Nanobody variants against a Poribacteria target protein

The target is the gamma-butyrobetaine hydroxylase-like N-terminal domain-containing protein from Poribacteria bacterium.

Target sequence: MNEYQPVEIRRLSNSLFIQWKDGIESECTYRILRQNCPCARCDALRIEKNPLQILPSEEYWEELQIVNIQKVGKYAIRIQWSDGHKTGIYTYDFLRELIEL

Starting nanobody, numbered sequentially along the chain: QLQLQESGPGLVKPSETLSLTCTVSGGLIMSGVYYWSWIRQPPGKGLEWIGHIDFIGITNYNPSLKNRVTISVDTSKNQFSLKLSSVTAADTAVYYCARTKRLTKEIDSRGQGTLVTVSS

Computed backbone of the complex, before any changes:
């Protein structure tokens, strides 16, 4: 199932750093992580493509932080965001794909 | 090589429920980078997205069909399924199951399709 396993996950000022067991090191900005949150609500919003959706300001993205990271089994983490969003479960294969963007 | 195969009845009576299963081989449903999707093509028309499910069970449906659609996943059987209730002749189509990328929404693999005819 999940081939990718992190050995270290570290919060930087505006990005998440991951060192993987295969020796790769990756860094993904909080903006990209939050914009691609895989929870049901965020998925639904992306699918709707609502043109009346109010876009967050640049200040919102600059201030966004990860409040907490929780392991979910051996395959994912749950991220709690400073905007109160906490329902996203990021599998390691998804994180690996996002970070390689 | 990933393969997807649709199965289910080819003929469904009006007002009944259309039920299809997609069996996935050569890869596992349990992945966070993919959606498992149902699409259809009515005769002489373009492709219409029905909905998708991820391996956790989170679904999203075409708003025009939402009241009649249920998509489910069984990771232990490496299968996902479609139920479309209260069918009419307008639901006659070739039905495809597909694997789509979560980030791009592109179809990365698709079954051969199965024709379902709604008729008395």
């Amino acid at each position: 199932m999940n081939e990718y396993q992190p050995v270290e996950i570290r919060r930087l000022s505006n990005s998440l750093f991951i060192q993987w067991k295969d020796g790769i090191e990756s860094e993904c900005t909080y903006r990209i992580l939050r914009q691609n949150c895989p929870c049901a609500r965020c998925d639904a919003l992306r699918i709707e493509k609502n043109p009346l959706q109010i876009l967050p300001s640049e200040e919102y993205w600059e201030e966004l932080q990860i409040v907490n990271i929780q392991k979910v089994g051996k395959y994912a983490i749950r991220i709690q965001w400073s905007d109160g969003h906490k329902t996203g479960i990021y599998t390691y294969d998804f994180l690996r794909e996002l970070i390689e963007l | 090589q990933l393969q997807l195969q649709e199965s289910g009845p080819g003929l469904v009576k009006p007002s009944e429920t259309l039920s299809l299963t997609c069996t996935v081989s050569g890869g596992l449903i349990m992945s966070g980078v993919y959606y498992w999707s149902w699409i259809r093509q009515p005769p002489g028309k373009g492709l219409e997205w029905i909905g998708h499910i991820d391996f956790i069970g989170i679904t999203n449906y075409n708003p025009s069909l939402k009241n009649r659609v249920t998509i489910s996943v069984d990771t232990s059987k490496n299968q996902f399924s479609l139920k479309l209730s209260s069918v009419t002749a307008a639901d006659t189509a070739v039905y495809y199951c597909a694997r789509t990328k979560r980030l791009t929404k592109e179809i990365d693999s698709r079954g051969q399709g199965t024709l379902v005819t709604v008729s008395s």

The structures and binding effects here are model predictions, and experiments might show something different.

1. Y35F+K105R makes predicted binding much stronger than for the starting nanobody. In CDR3, K105 only grazes target I47, whereas R105 forms a salt bridge with D43 on a target helix, despite the nearby positive charge of target R46. In CDR1, F35 stays against D43 but lacks the hydroxyl for tyrosine's hydrogen bond. Binder H52 now hydrogen bonds to D43, and binder N60 to the backbone of target A40. This rearranged polar network plausibly explains the gain, though neither mutation is tested separately. The variant becomes the template, the design on which further mutations are made.

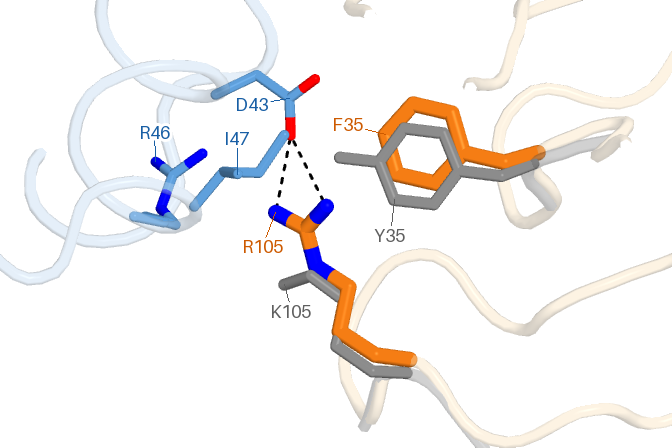
Y35F+K105R beside target D43, R46 and I47, with old side chains in gray, new ones in orange and target residues in blue. Dashes in these pictures mark polar contacts in a single prediction; the description keeps to bonds found in a majority of the models.

2. With T59A, predicted binding is stronger. Neither threonine nor alanine at this CDR2 position keeps a consistent contact with the target, so the contacts do not explain the gain. A59 joins the template.

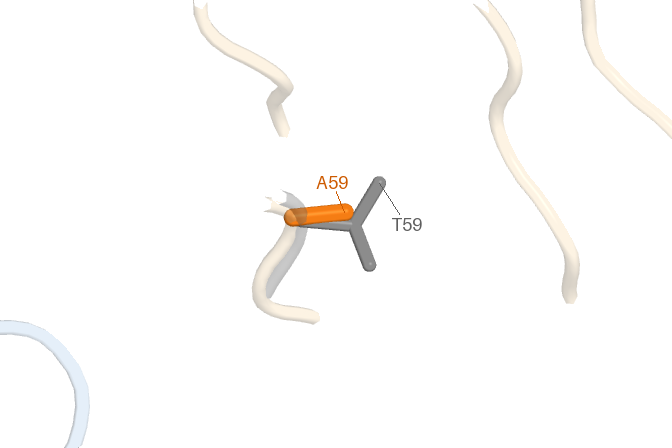
T59A, with no target residue near enough to be drawn.

3. I58V+R105Q gives much weaker predicted binding. In CDR2, V58 rests against target A40 as isoleucine does. Neutral Q105 loses the salt bridge to target D43 and only skims target R46 and I47. The hydrogen bonds from binder H52 and N60 to that helix also disappear. Disruption of this network is the likelier cause, although the mutations come together. The template stays as it is.

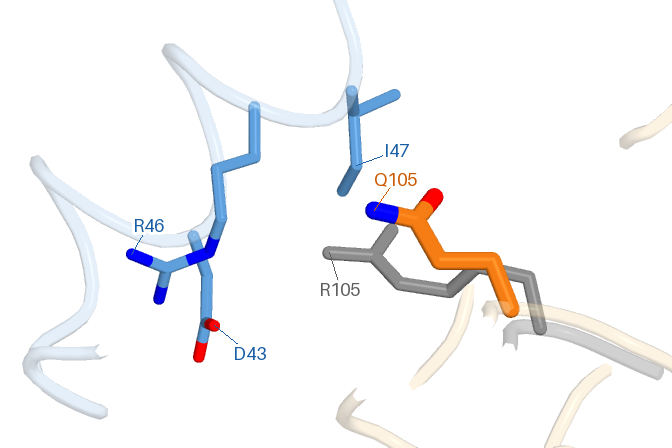
R105Q with target D43, R46 and I47.

4. For F35H+H52L, predicted binding is much weaker. In the template, F35 lightly touches target D43 and H52 in CDR2 hydrogen bonds to it. The variant cannot be placed reliably on the target, so its contacts are unknown. Leucine's side chain cannot supply that hydrogen bond, which may contribute. Neither mutation is kept.

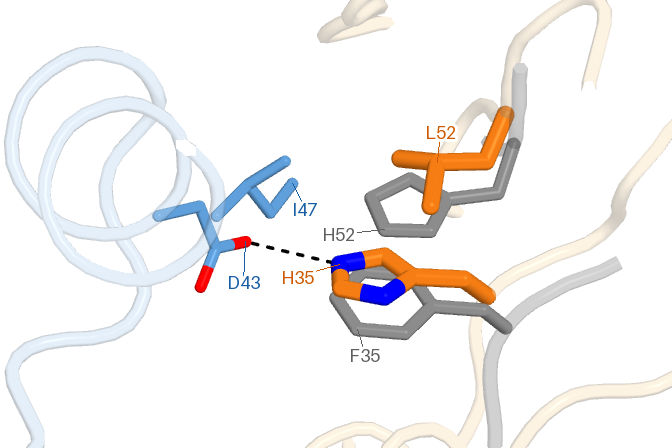
F35H+H52L with target D43 and I47.

5. G32L leaves predicted binding much weaker. G32 in CDR1 hydrogen bonds through its backbone to target D93, while the leucine variant has no dependable binding geometry. A backbone this close to the target may leave no room for a bulky side chain, or the loop may need a conformation that glycine adopts more easily. G32 stays.

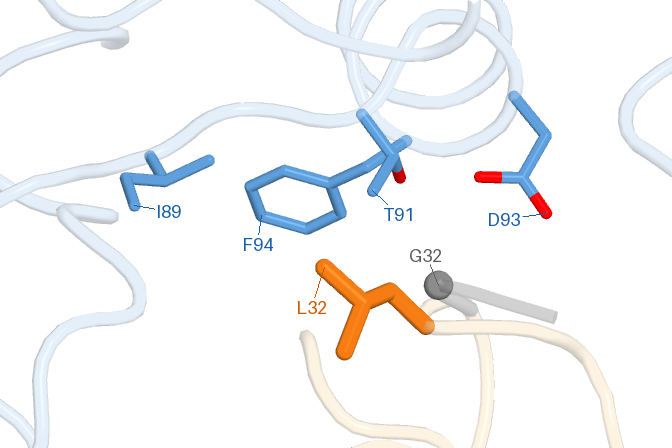
G32L with target I89, T91, D93 and F94.

6. After S31N, predicted binding is weaker. The serine in CDR1 hydrogen bonds to target D93, but the longer asparagine only brushes it, and binder V33 loses contact with target F94. Binder M30 gains a contact with target Y75. The short hydroxyl side chain seems to fit this spot better than the amide, and the template retains it.

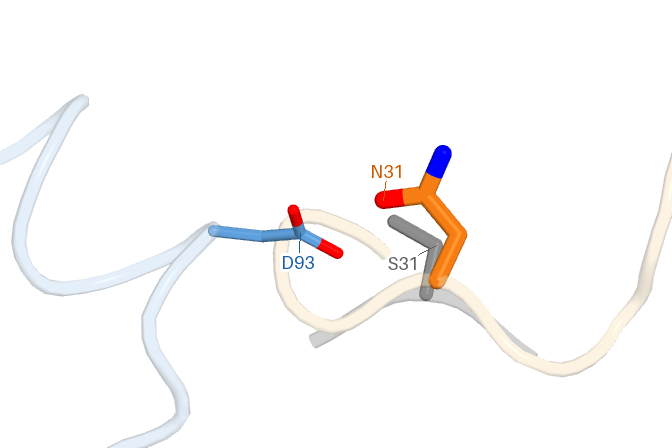
S31N with target D93.

7. F35I+L103Y results in much weaker predicted binding. In the template, F35 grazes target D43, and L103 in CDR3 nestles among target F94, E97, L98 and L101. No trustworthy arrangement emerges for the variant. Tyrosine may be too large or polar for that mostly hydrophobic patch, but losing the ring at binder position 35 could also matter. Both mutations are dropped.

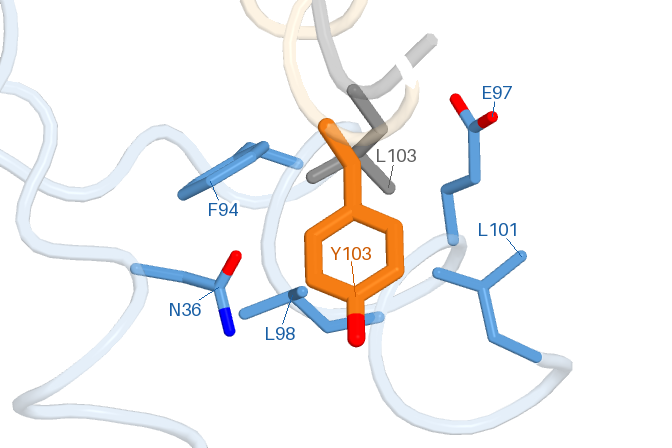
L103Y with target N36, F94, E97, L98 and L101.

8. With I56V, predicted binding is weaker. I56 in CDR2 lies against Y75 and I89 on the target's strands. Valine, one carbon shorter, loses I89 and hardly reaches Y75, suggesting that this surface needs isoleucine's extra hydrophobic reach. The template keeps I56.

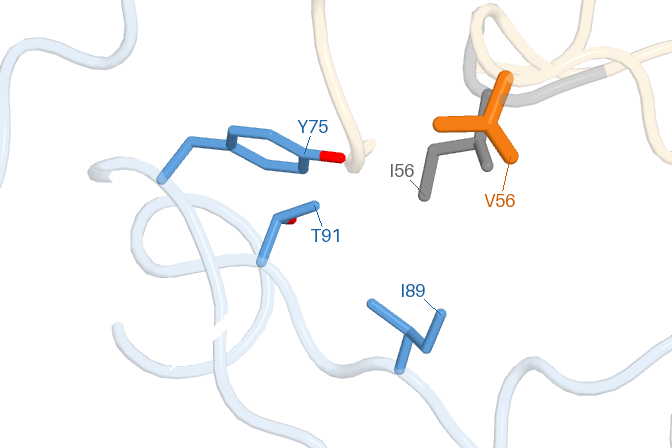
I56V with target Y75, I89 and T91.

9. L28I+I58N yields stronger predicted binding. In CDR1, I28 settles against target M1, which leucine only skims. N58 keeps the contact with target A40 and adds target C39. Binder R102 gains contact with target P38 and a hydrogen bond to its backbone, while binder N60 sits less closely against target D43. A better fit at either mutated site could account for the gain. Both mutations enter the template.

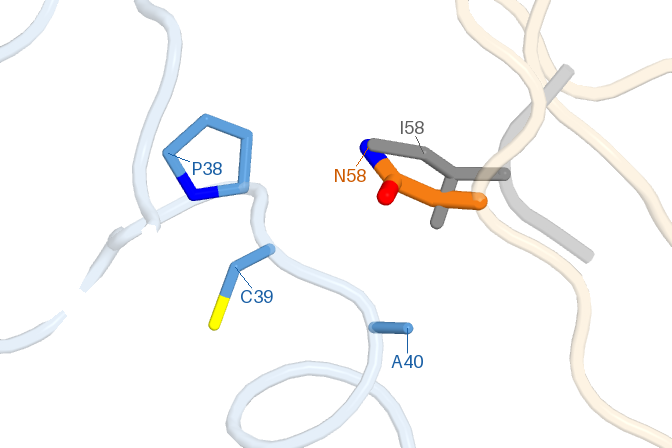
I58N with target P38, C39 and A40.

10. For V33K+R105V, predicted binding is much weaker. K33 in CDR1 preserves valine's contacts with target D93, F94 and E97, but V105 makes no lasting target contact. The salt bridge to target D43 goes, along with the hydrogen bonds from binder H52 to D43 and from binder N60 to target A40. Binder D54 now lies near D43, bringing like charges together. These changes point toward position 105 without isolating it. The template is unchanged.

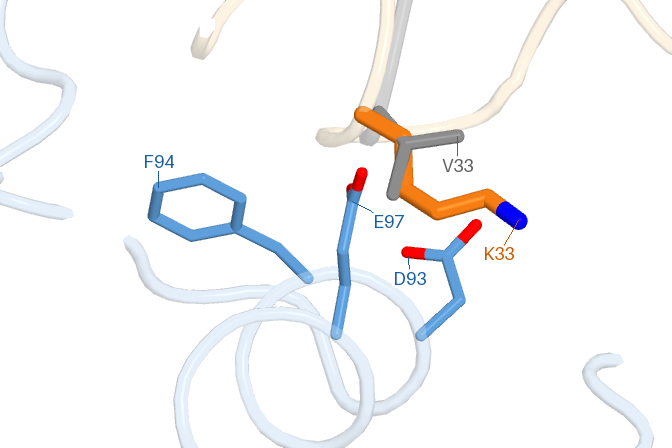
V33K with target D93, F94 and E97.

11. S31D+V33R leaves predicted binding about the same. D31 replaces the hydrogen bond to target D93 with a nearby negative charge. R33 still lies along target D93 and E97 but loses valine's contact with target F94. Its positive charge beside this acidic patch might offset those costs, though no salt bridge appears and the contacts do not settle the matter. Neither mutation is carried forward.

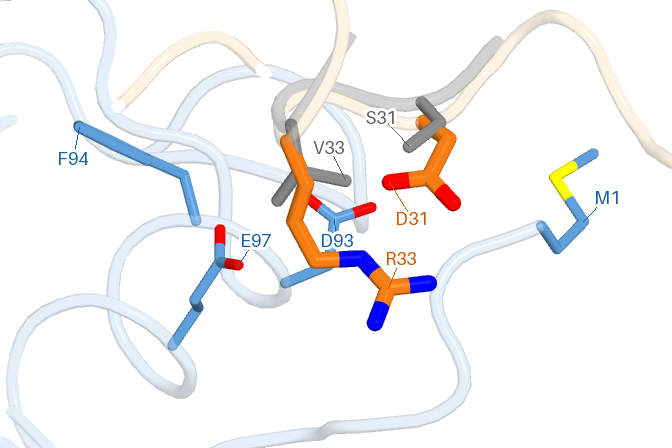
S31D+V33R with target M1, D93, F94 and E97.

12. R105L makes predicted binding much weaker. Leucine cannot form the salt bridge to target D43 and merely brushes target I47. Again, binder H52 loses its hydrogen bond to D43, binder N60 loses its bond to target A40, and binder D54 sits near D43. This single mutation isolates position 105 and suggests that arginine both balances the target's charge and supports the surrounding hydrogen bonds. R105 stays.

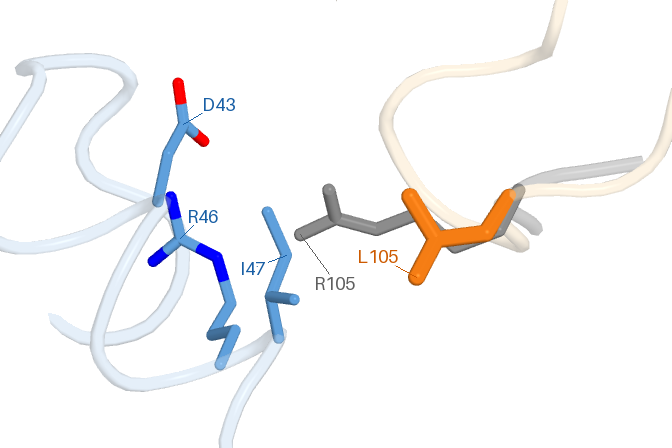
R105L with target D43, R46 and I47.

13. With R102L, predicted binding is much weaker. R102 in CDR3 touches target P38 and F94 and hydrogen bonds to the P38 backbone. Leucine keeps only F94. Binder S31 also loses its bond to target D93, and binder N58 its contact with target C39. Arginine's length and polar tip appear to let it span the target's loop and helix as leucine cannot. The template retains R102.

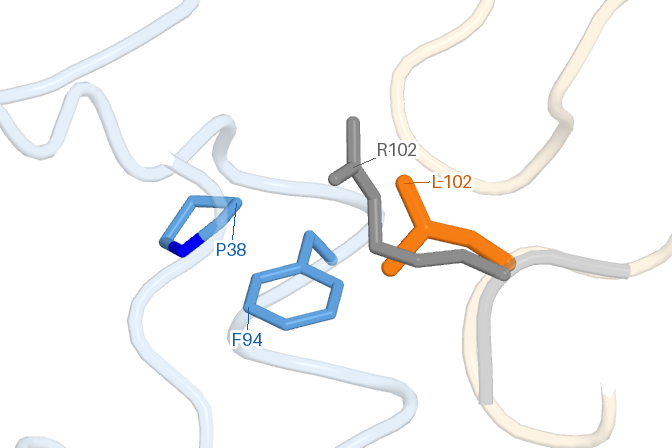
R102L with target P38 and F94.

14. D54E+R102I gives much weaker predicted binding. Either acid at CDR2 position 54 makes only glancing contact with target P38. Like leucine, I102 keeps target F94 but gives up P38 and its backbone hydrogen bond. CDR1 loosens too, losing interactions with target M1, D93 and F94. The resemblance to variant 13 implicates position 102, while the effect of D54E remains unresolved. Neither is kept.

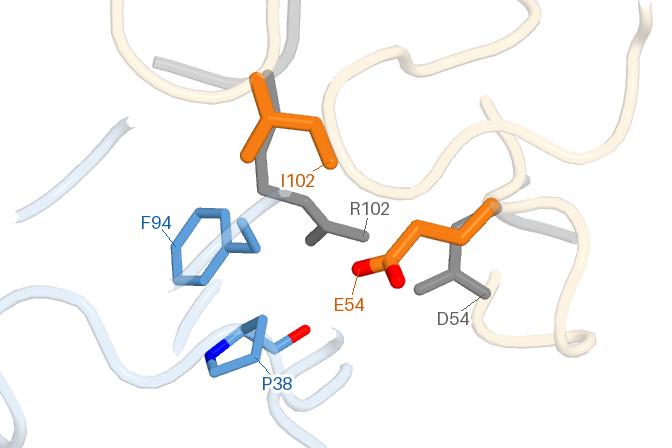
D54E+R102I with target P38 and F94.

15. After H52Y+F55L, predicted binding is much weaker. L55 in CDR2 still covers target Y75 and T91. Y52 leans against target I47 in place of histidine's hydrogen bond to target D43, and binder N60 loses both its bond to D43 and its contact with target A44. A new salt bridge from binder R102 to D43 does not compensate. Tyrosine may disturb the polar network, though the smaller side chain at 55 could share responsibility. The template stands.

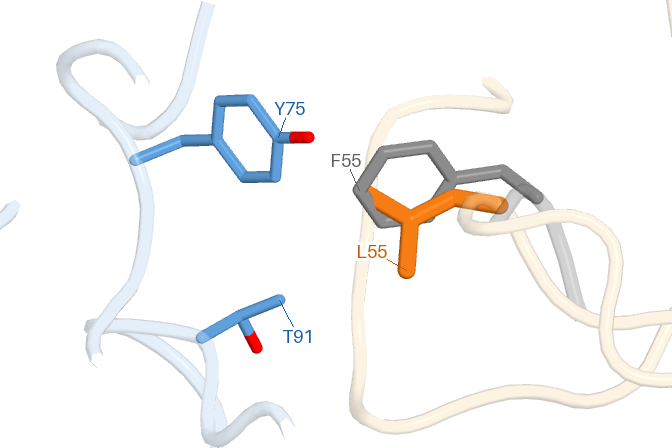
F55L with target Y75 and T91.

16. For V33T+F35Y, predicted binding is weaker. T33 resembles valine in shape but is more polar, and it keeps target D93 and E97 while losing F94. Y35 regains the starting hydrogen bond to target D43, while binder R102 no longer rests against target P38. The lost nonpolar contacts may outweigh the restored bond, but the two effects cannot be separated. Both mutations are set aside.

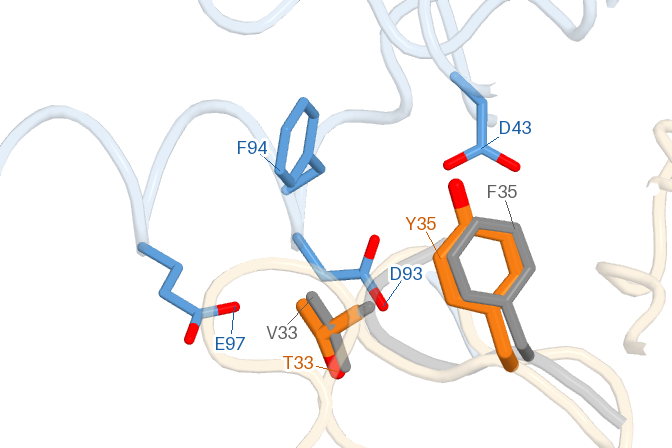
V33T+F35Y with target D43, D93, F94 and E97.

The best design overall is variant 9, which carries L28I+Y35F+I58N+T59A+K105R. Its predicted binding is much stronger than that of the starting nanobody, and its interface is modelled with confidence.

Final sequence: QLQLQESGPGLVKPSETLSLTCTVSGGIIMSGVYFWSWIRQPPGKGLEWIGHIDFIGNANYNPSLKNRVTISVDTSKNQFSLKLSSVTAADTAVYYCARTKRLTREIDSRGQGTLVTVSS

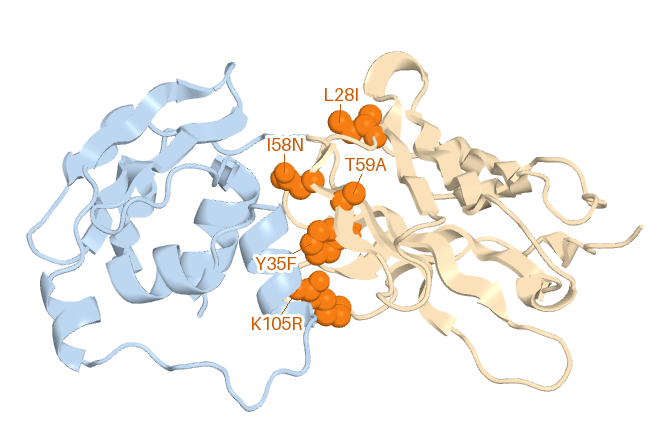
The final complex, with the target in pale blue, the binder in pale orange and the side chains that differ from the start as orange spheres.

The predictions favor a binder that surrounds target D43 with a positive charge and hydrogen bond donors: arginine at 105, histidine at 52 and asparagine at 60, with phenylalanine alongside at 35. They also favor a long, hydrogen bonding arginine at binder position 102, reaching both target P38 and F94. Hydrophobic binder residues complete the interface, with L103 against target F94 and L98, and F55 and I56 over target Y75, I89 and T91. Beside target D93, small residues suit CDR1, particularly G32. Binder S31 and V33 fit there too, although an aspartate and arginine pair does about as well. Binder I28 and N58 are favored together, and A59 helps without a steady contact.

On the binder, the predictions argue most clearly against uncharged residues at 105, aliphatic residues at 102 and bulk at 32, and less sharply against asparagine at 31 or valine at 56. Replacing H52 or L103 also looks unfavorable, but that evidence comes only from paired mutations.